Target, a bacterial pyridoxamine 5'-phosphate oxidase family protein: MRETMIRLLKESRSCVLATCSRNQPHCSLMAYLTDESGQTVYMITQRGSRKFQNMQENPLVSLLVDTRERGETPHMSPVRALTVYGRFQSLEDGTKREEILRRLLDGHPHLSALAAYPDAEVFAIRLQSFLLLDGVTDAYFENLQ

Starting design, a 94-residue minibinder: GEWEAIEIAVEKNGKRRIVRIRYRNLTPEIERALDAMVAIAEGYLAQIAAQNLSDEEIDALLTDAREDLLTVYASASPSDDPDPPITISVEVLN

The two are predicted to dock like this:
């Protein structure tokens, strides 16, 4: 089941990132890169953004990925929704940061304009757990520890 | 063609902040992008108007707005066009 959840995360191109500070939630649509192990995702934003300031004050985040936008238009394809619980982590190694940025831009070329801002910053979210809703009746939970 | 502009503004804490979207050569794709951009700007500015936010909080929200606007623009203009049909600015006056 963990492998299925990681595959869903890797196959998706964007997610909803939920951040919160002072009881005010904030949702953002984010492109991301998943590492090989499926235990970390990488994103880019501006240090001056509300989402980044939220994560500085409260590093706990959630991601939501779903299959509503996949493939052809079969009316009856089961919708799967993956909720990911995680923690913001800064990237301190400049070499790793540059490699991750290159990979992010390879997969999401539209991010090049964002990356050109002087306060653009690549960051990580360390994944802590998964909750998969598979159709109407099935649910699976996985703690990544 | 000639440039046209849509301006959406909020005045708060003695400062006026303007999201300005300039466009030309209107096509159906550009028109859809403009509609989405206006909706994004209106949503953020309405949120700012409705809350008692500091200047720092307002500027942080407008930074998120800029990221959303860039995403819509990139979706509407996927080419490496050196003469883009839409430009966006977020300005503070005062």

The binder met the target through its second helix. Binder A60 and L61 lay against target R50, and binder T63 against target Q46, G48 and S49. Binder D64 and E67 each formed a salt bridge with target K51 amid several hydrogen bonds, and E57 paired with target R22. Binder R66 reached target Q46 and Y117, while A74 rested on target H110.

All structures and binding effects here are model predictions, and experiments might show otherwise.

## Variant 1

S75L was predicted to strengthen binding. The serine had made no steady contact, whereas leucine grazed target L29; binder E67 lost a hydrogen bond to target Q46. A little added nonpolar contact may have helped, though it hardly explains the gain. This became the parent sequence.

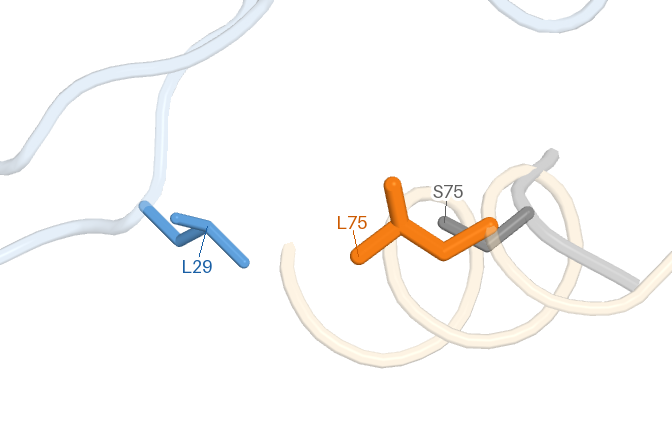
S75L near target L29, with the old side chain gray, the new one orange and target residues blue. These views use one predicted model apiece and draw its polar contacts as dashes; the description keeps to bonds found in a majority of the models.

## Variant 2

A60V/E67L made the modelled interaction much weaker. Binder V60 still lay on target R50 but lacked the backbone hydrogen bond. Binder L67 kept its packing on target T45 and L114, but leucine could not maintain the hydrogen bonds or the salt bridge to target K51. New packing farther along the helix apparently did not compensate.

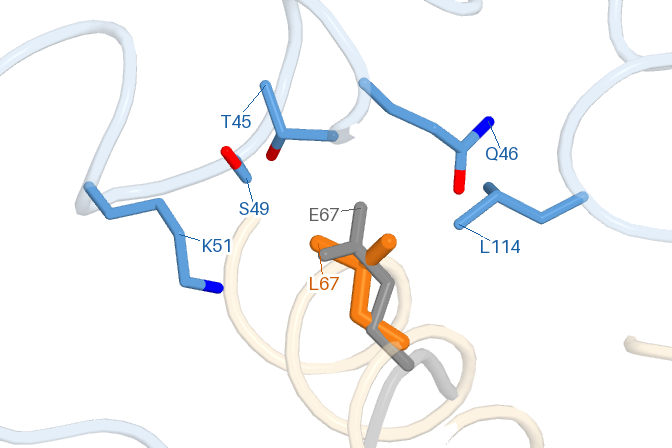
E67L beside target T45, Q46, K51 and L114.

## Variant 3

With A60V/T71G, predicted binding weakened sharply, and no reliable pose emerged. Valine added bulk where binder A60 had sat against target R50, while glycine removed the side chain resting on target L29 and may have loosened the helix. Either could have been responsible.

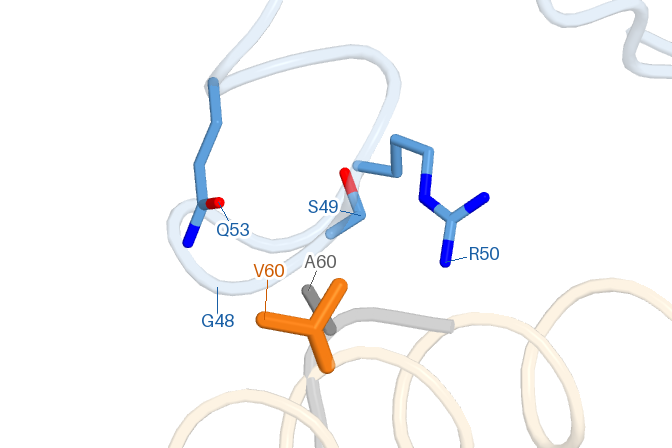
A60V beside target G48, S49, R50 and Q53.

## Variant 4

A60G/L75Y was predicted to weaken binding. Binder G60 preserved the backbone hydrogen bond to target R50 but had no side chain to pack there. Binder Y75 brushed target H110 instead of L29, and binder T71 also left target L29. The lost packing may have outweighed new hydrogen bonds to target Q46 and Q53.

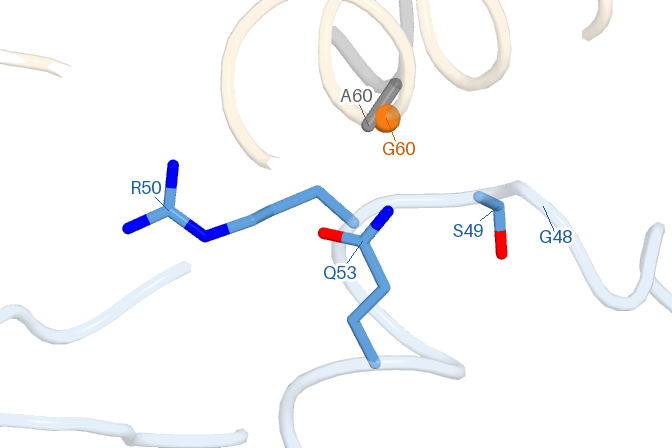
A60G beside target G48, S49, R50 and Q53.

## Variant 5

L61R/D64T/D80E greatly weakened the modelled interaction and left the binder's placement uncertain. Threonine removed the charge with which binder D64 had paired with target K51, and arginine put a positive charge where binder L61 had met target R50. Both seem likelier causes than the conservative change at binder D80, which had only skimmed target P109.

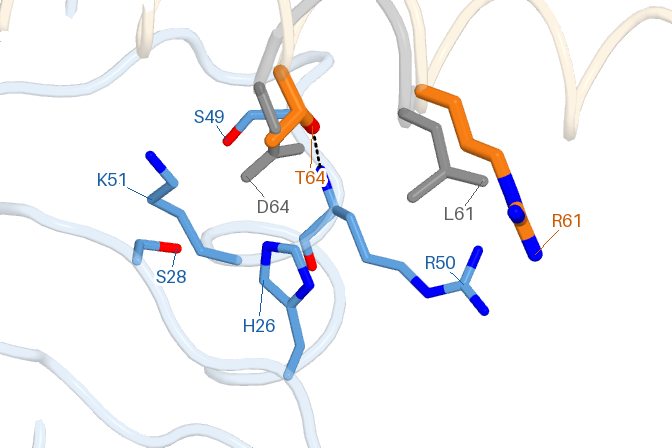
D64T and L61R near target H26, S49, R50 and K51.

## Variant 6

Predicted binding was far weaker with T63R/L75M, and the model found no dependable pose. Binder T63 had fitted against target Q46, G48 and S49, where a long, charged arginine may be hard to accommodate. The methionine, replacing a light contact with target L29, was not tested separately.

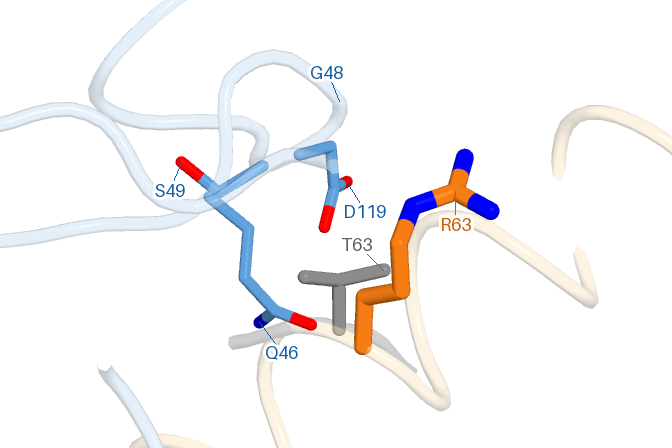
T63R beside target Q46, G48, S49 and D119.

## Variant 7

A9F/A60D/T71I weakened the modelled interaction. Binder position 9, on a strand, stayed off the target. Binder D60 kept both backbone bonding and packing with target R50 and added target S49, while binder I71 still packed on target L29. These contacts did not explain the loss.

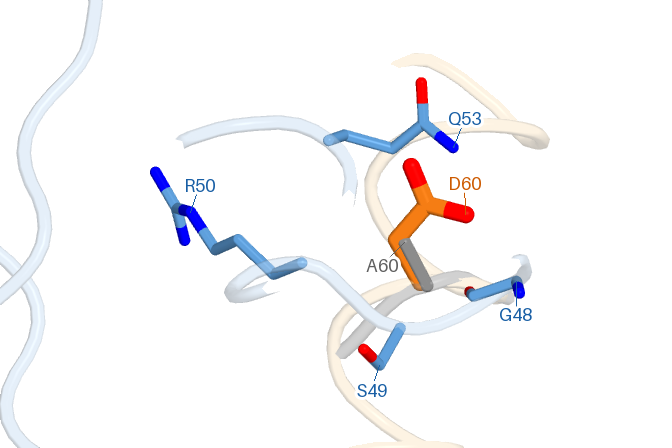
A60D beside target G48, S49, R50 and Q53.

## Variant 8

D64Q/E67L was predicted to weaken binding severely, with no trustworthy pose. The pair removed both binder carboxylates that had engaged target K51. It probably also disturbed the surrounding hydrogen bonds, from binder D64 to target H26 and from binder E67 to target T45 and Q46.

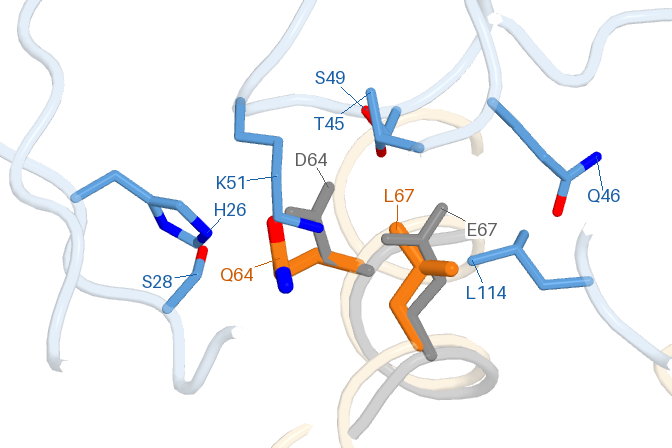
D64Q and E67L, laid onto the parent's pose, near target H26, T45, Q46 and K51.

## Variant 9

The modelled interaction got weaker with L70K alone. Binder L70 had lightly touched target H110, A113 and L114, and lysine no longer reached L114. This largely nonpolar patch on a target helix probably suits a leucine better than a charged group.

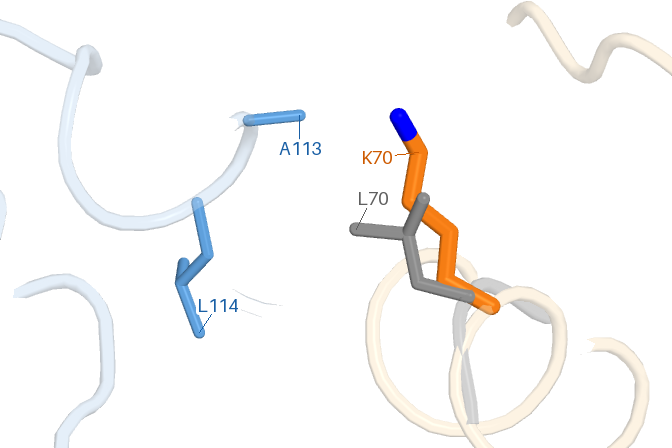
L70K beside target A113 and L114.

## Variant 10

A74L/L75H was predicted to weaken binding substantially. Binder L74 packed on target H110 as alanine had, and binder H75 shifted from target L29 toward H110. Binder T71 lost target L29, and binder R66 lost its hydrogen bond to target Y117. Extra bulk near target H110 may have displaced the helix.

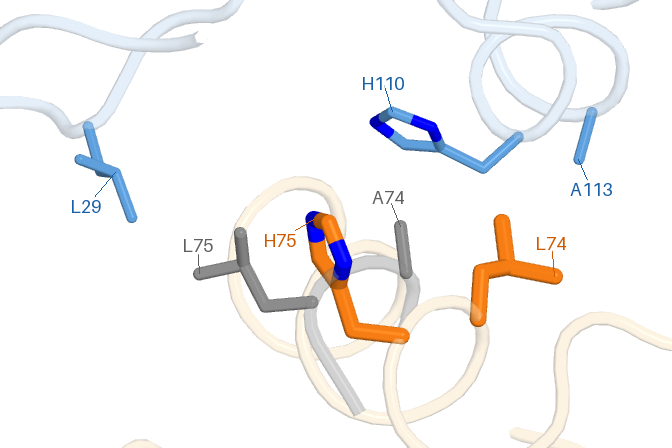
A74L and L75H near target L29, H110 and A113.

## Variant 11

T71N/D80S left predicted binding about the same. Binder N71 kept the packing on target L29 and added hydrogen bonds to its backbone and to target H110, while binder S80 lost a faint contact with target P109. The new bonds may only have repaid the cost of taking an amide out of water. Neither substitution was kept.

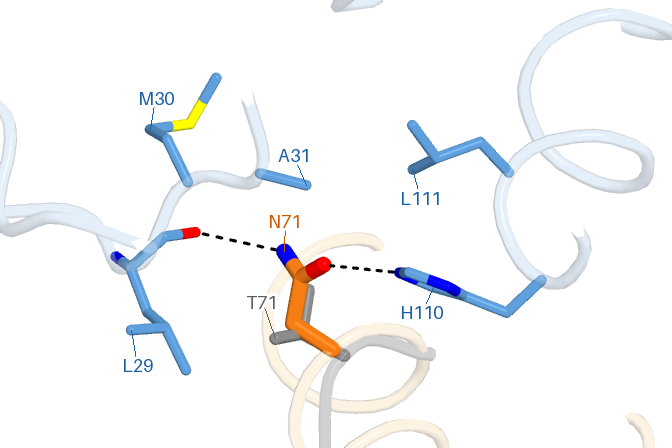
T71N among target L29, M30, H110 and L111.

## Variant 12

D80P made no appreciable difference to the modelled interaction. Proline gave up the aspartate's glancing contact with target P109, suggesting that this binder loop position contributed little. The parent sequence stayed as it was.

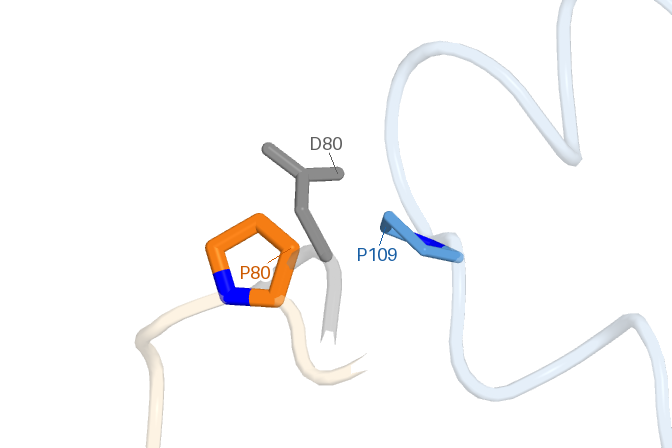
D80P near target P109.

## Variant 13

For L61F/D64L/T71D, predicted binding weakened drastically and the pose was unresolved. Leucine could not reproduce the polar contacts of binder D64 with target H26, R50 and K51. A bulky ring at binder 61 and a charge at binder 71, beside nonpolar target L29, may have added to the damage.

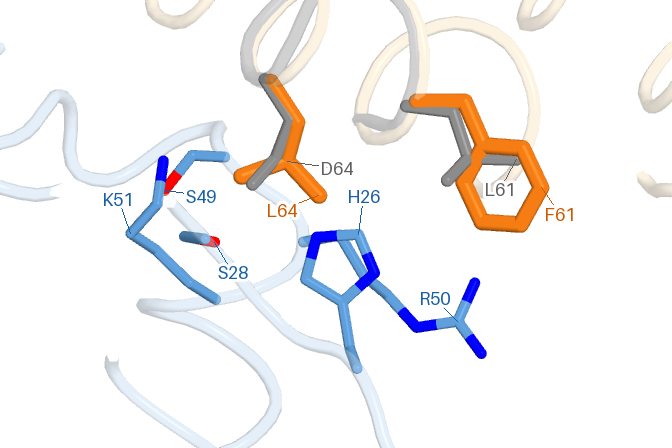
D64L and L61F, laid onto the parent's pose, near target H26, S49, R50 and K51.

## Variant 14

With R66M, the modelled interaction was essentially unchanged. Binder R66 had hydrogen-bonded to target Q46 and Y117 and packed on the tyrosine, which methionine only grazed. Binder E67 regained a hydrogen bond to target Q46, perhaps offsetting the loss. The parent kept its arginine.

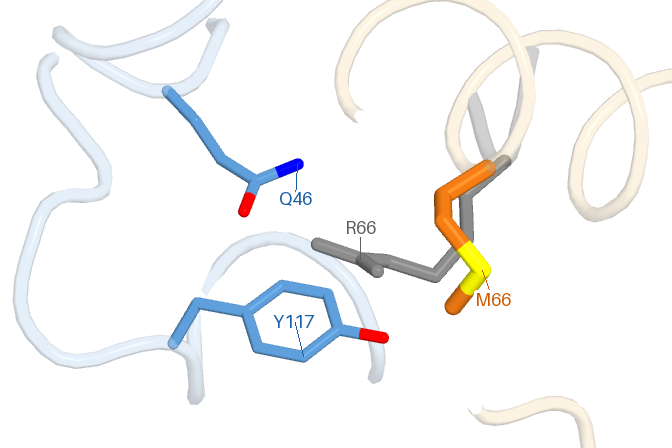
R66M beside target Q46 and Y117.

## Variant 15

L61M/T63R/A74M was predicted to weaken binding greatly and gave no credible pose. Longer side chains replaced binder residues that had packed on target R50, on target Q46, G48 and S49, and on target H110, respectively. T63R had accompanied the same result in variant 6, making it a suspect, though it was never isolated.

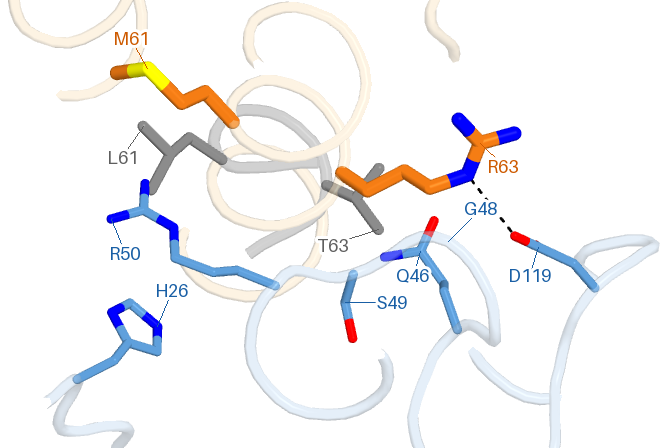
T63R and L61M near target Q46, G48, S49 and R50.

## Variant 16

T71V/A74S made the modelled interaction stronger. Valine, similar in shape to threonine but without the hydroxyl, kept packing on target L29. Binder S74 traded packing on target H110 for a hydrogen bond to target H108. Binder L70, Y73 and L75 gained packing on target L114, H110 and R13, respectively, suggesting a closer fit at this end of the helix. Both substitutions entered the parent sequence.

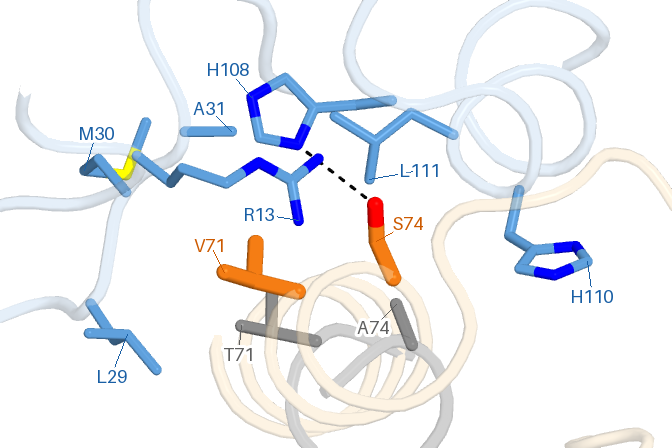
T71V and A74S near target L29, H108, H110 and L111.

## Variant 17

T63L/E67Q/S77A was predicted to strengthen binding. Binder L63 covered target Q46, G48 and S49, as threonine had. Binder Q67 exchanged the salt bridge to target K51 for a hydrogen bond, kept its bond to target T45 and added packing on target M30. Unlike glutamate, its amide can donate hydrogen bonds, which may explain a new one to the backbone of target I44.

In the binder loop, A77 packed on target H110 in place of a backbone hydrogen bond. The credit could not be divided, and all three substitutions were carried forward.

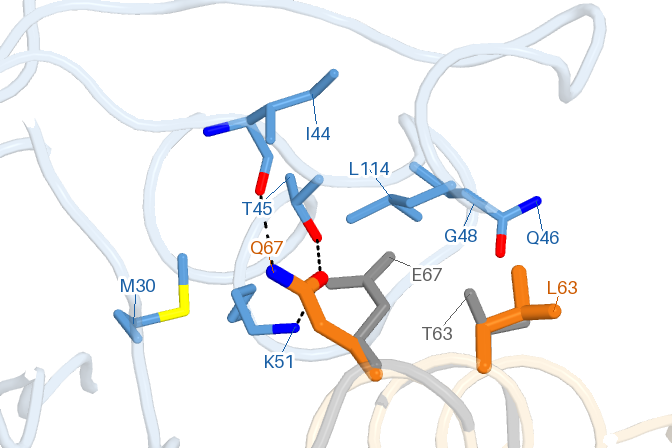
E67Q and T63L among target M30, I44, T45, Q46, G48 and K51.

## Variant 18

L61T by itself made predicted binding much weaker. Binder L61 had packed against target R50, which the shorter threonine scarcely reached. Arginine, phenylalanine and methionine here had also accompanied large losses, though alongside other substitutions, so leucine's particular shape may matter more than length alone.

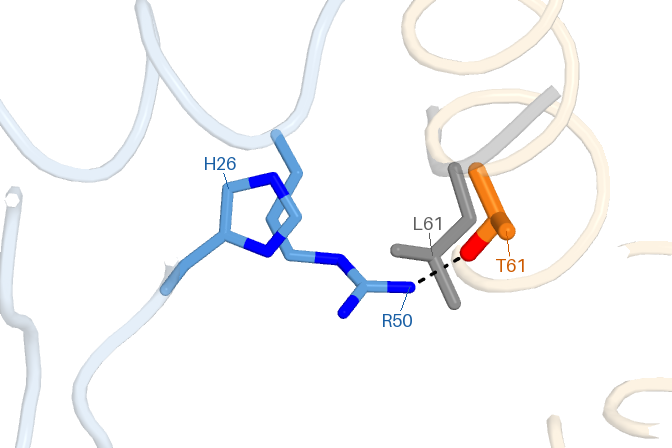
L61T beside target H26 and R50.

## Variant 19

The modelled interaction weakened with L63N/R66K/P78H. Binder N63 kept the leucine's contacts and added a hydrogen bond to the backbone of target G48. Binder K66 packed on target Y117 without arginine's hydrogen bonds, and binder H78 lost proline's backbone bond to target H110. Binder D68 also lost its bond to the backbone of target L29, so the cost may have been spread over several sites.

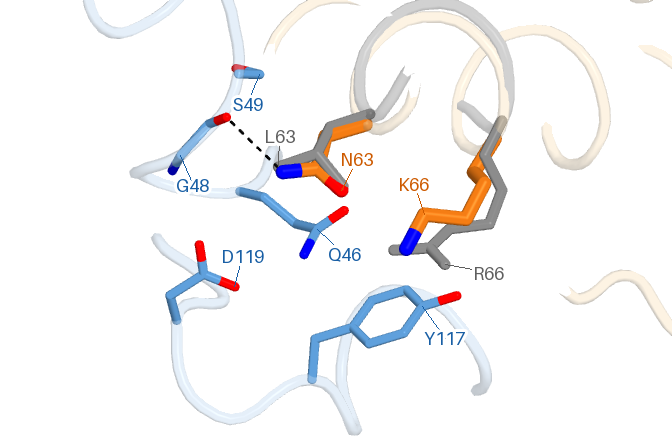
L63N and R66K near target Q46, G48, S49 and Y117.

## The final design

Variant 17 was the best overall, carrying T63L/E67Q/T71V/A74S/S75L/S77A. It had a confidently modelled interface and was predicted to bind far more strongly than the starting design.

Final sequence: GEWEAIEIAVEKNGKRRIVRIRYRNLTPEIERALDAMVAIAEGYLAQIAAQNLSDEEIDALLLDARQDLLVVYSLAAPSDDPDPPITISVEVLN

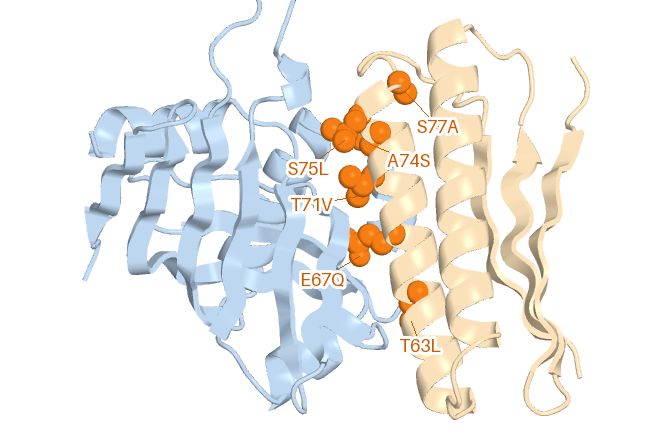
The final complex, with the target pale blue, the binder pale orange and side chains that differ from the start as orange spheres.

The predictions favored a binder helix with a polar center and packing on either side. At the center, they favored aspartate at binder 64 against target H26, R50 and K51, and glutamine at 67, bonding to target I44, T45 and K51. Every variant that replaced D64 or put leucine at 67 fared far worse, although each carried other changes.

On one side, the preferred binder residues were a small alanine at 60, leucine at 61 against target R50, and leucine at 63 over target Q46, G48 and S49. On the other, they were leucine at 70 against target L111 and L114, valine at 71 on target L29, a small residue at 74 and leucine at 75 by target R13 and S14. Binder Y73, A77 and P78 met target H110. Binder positions 66 and 80 tolerated some change.

The clearest substitutions to avoid were threonine at binder 61 and lysine at 70, each predicted to weaken binding on its own. Valine at 60, arginine at 63 and large side chains at 74 were also disfavored, though only in combinations.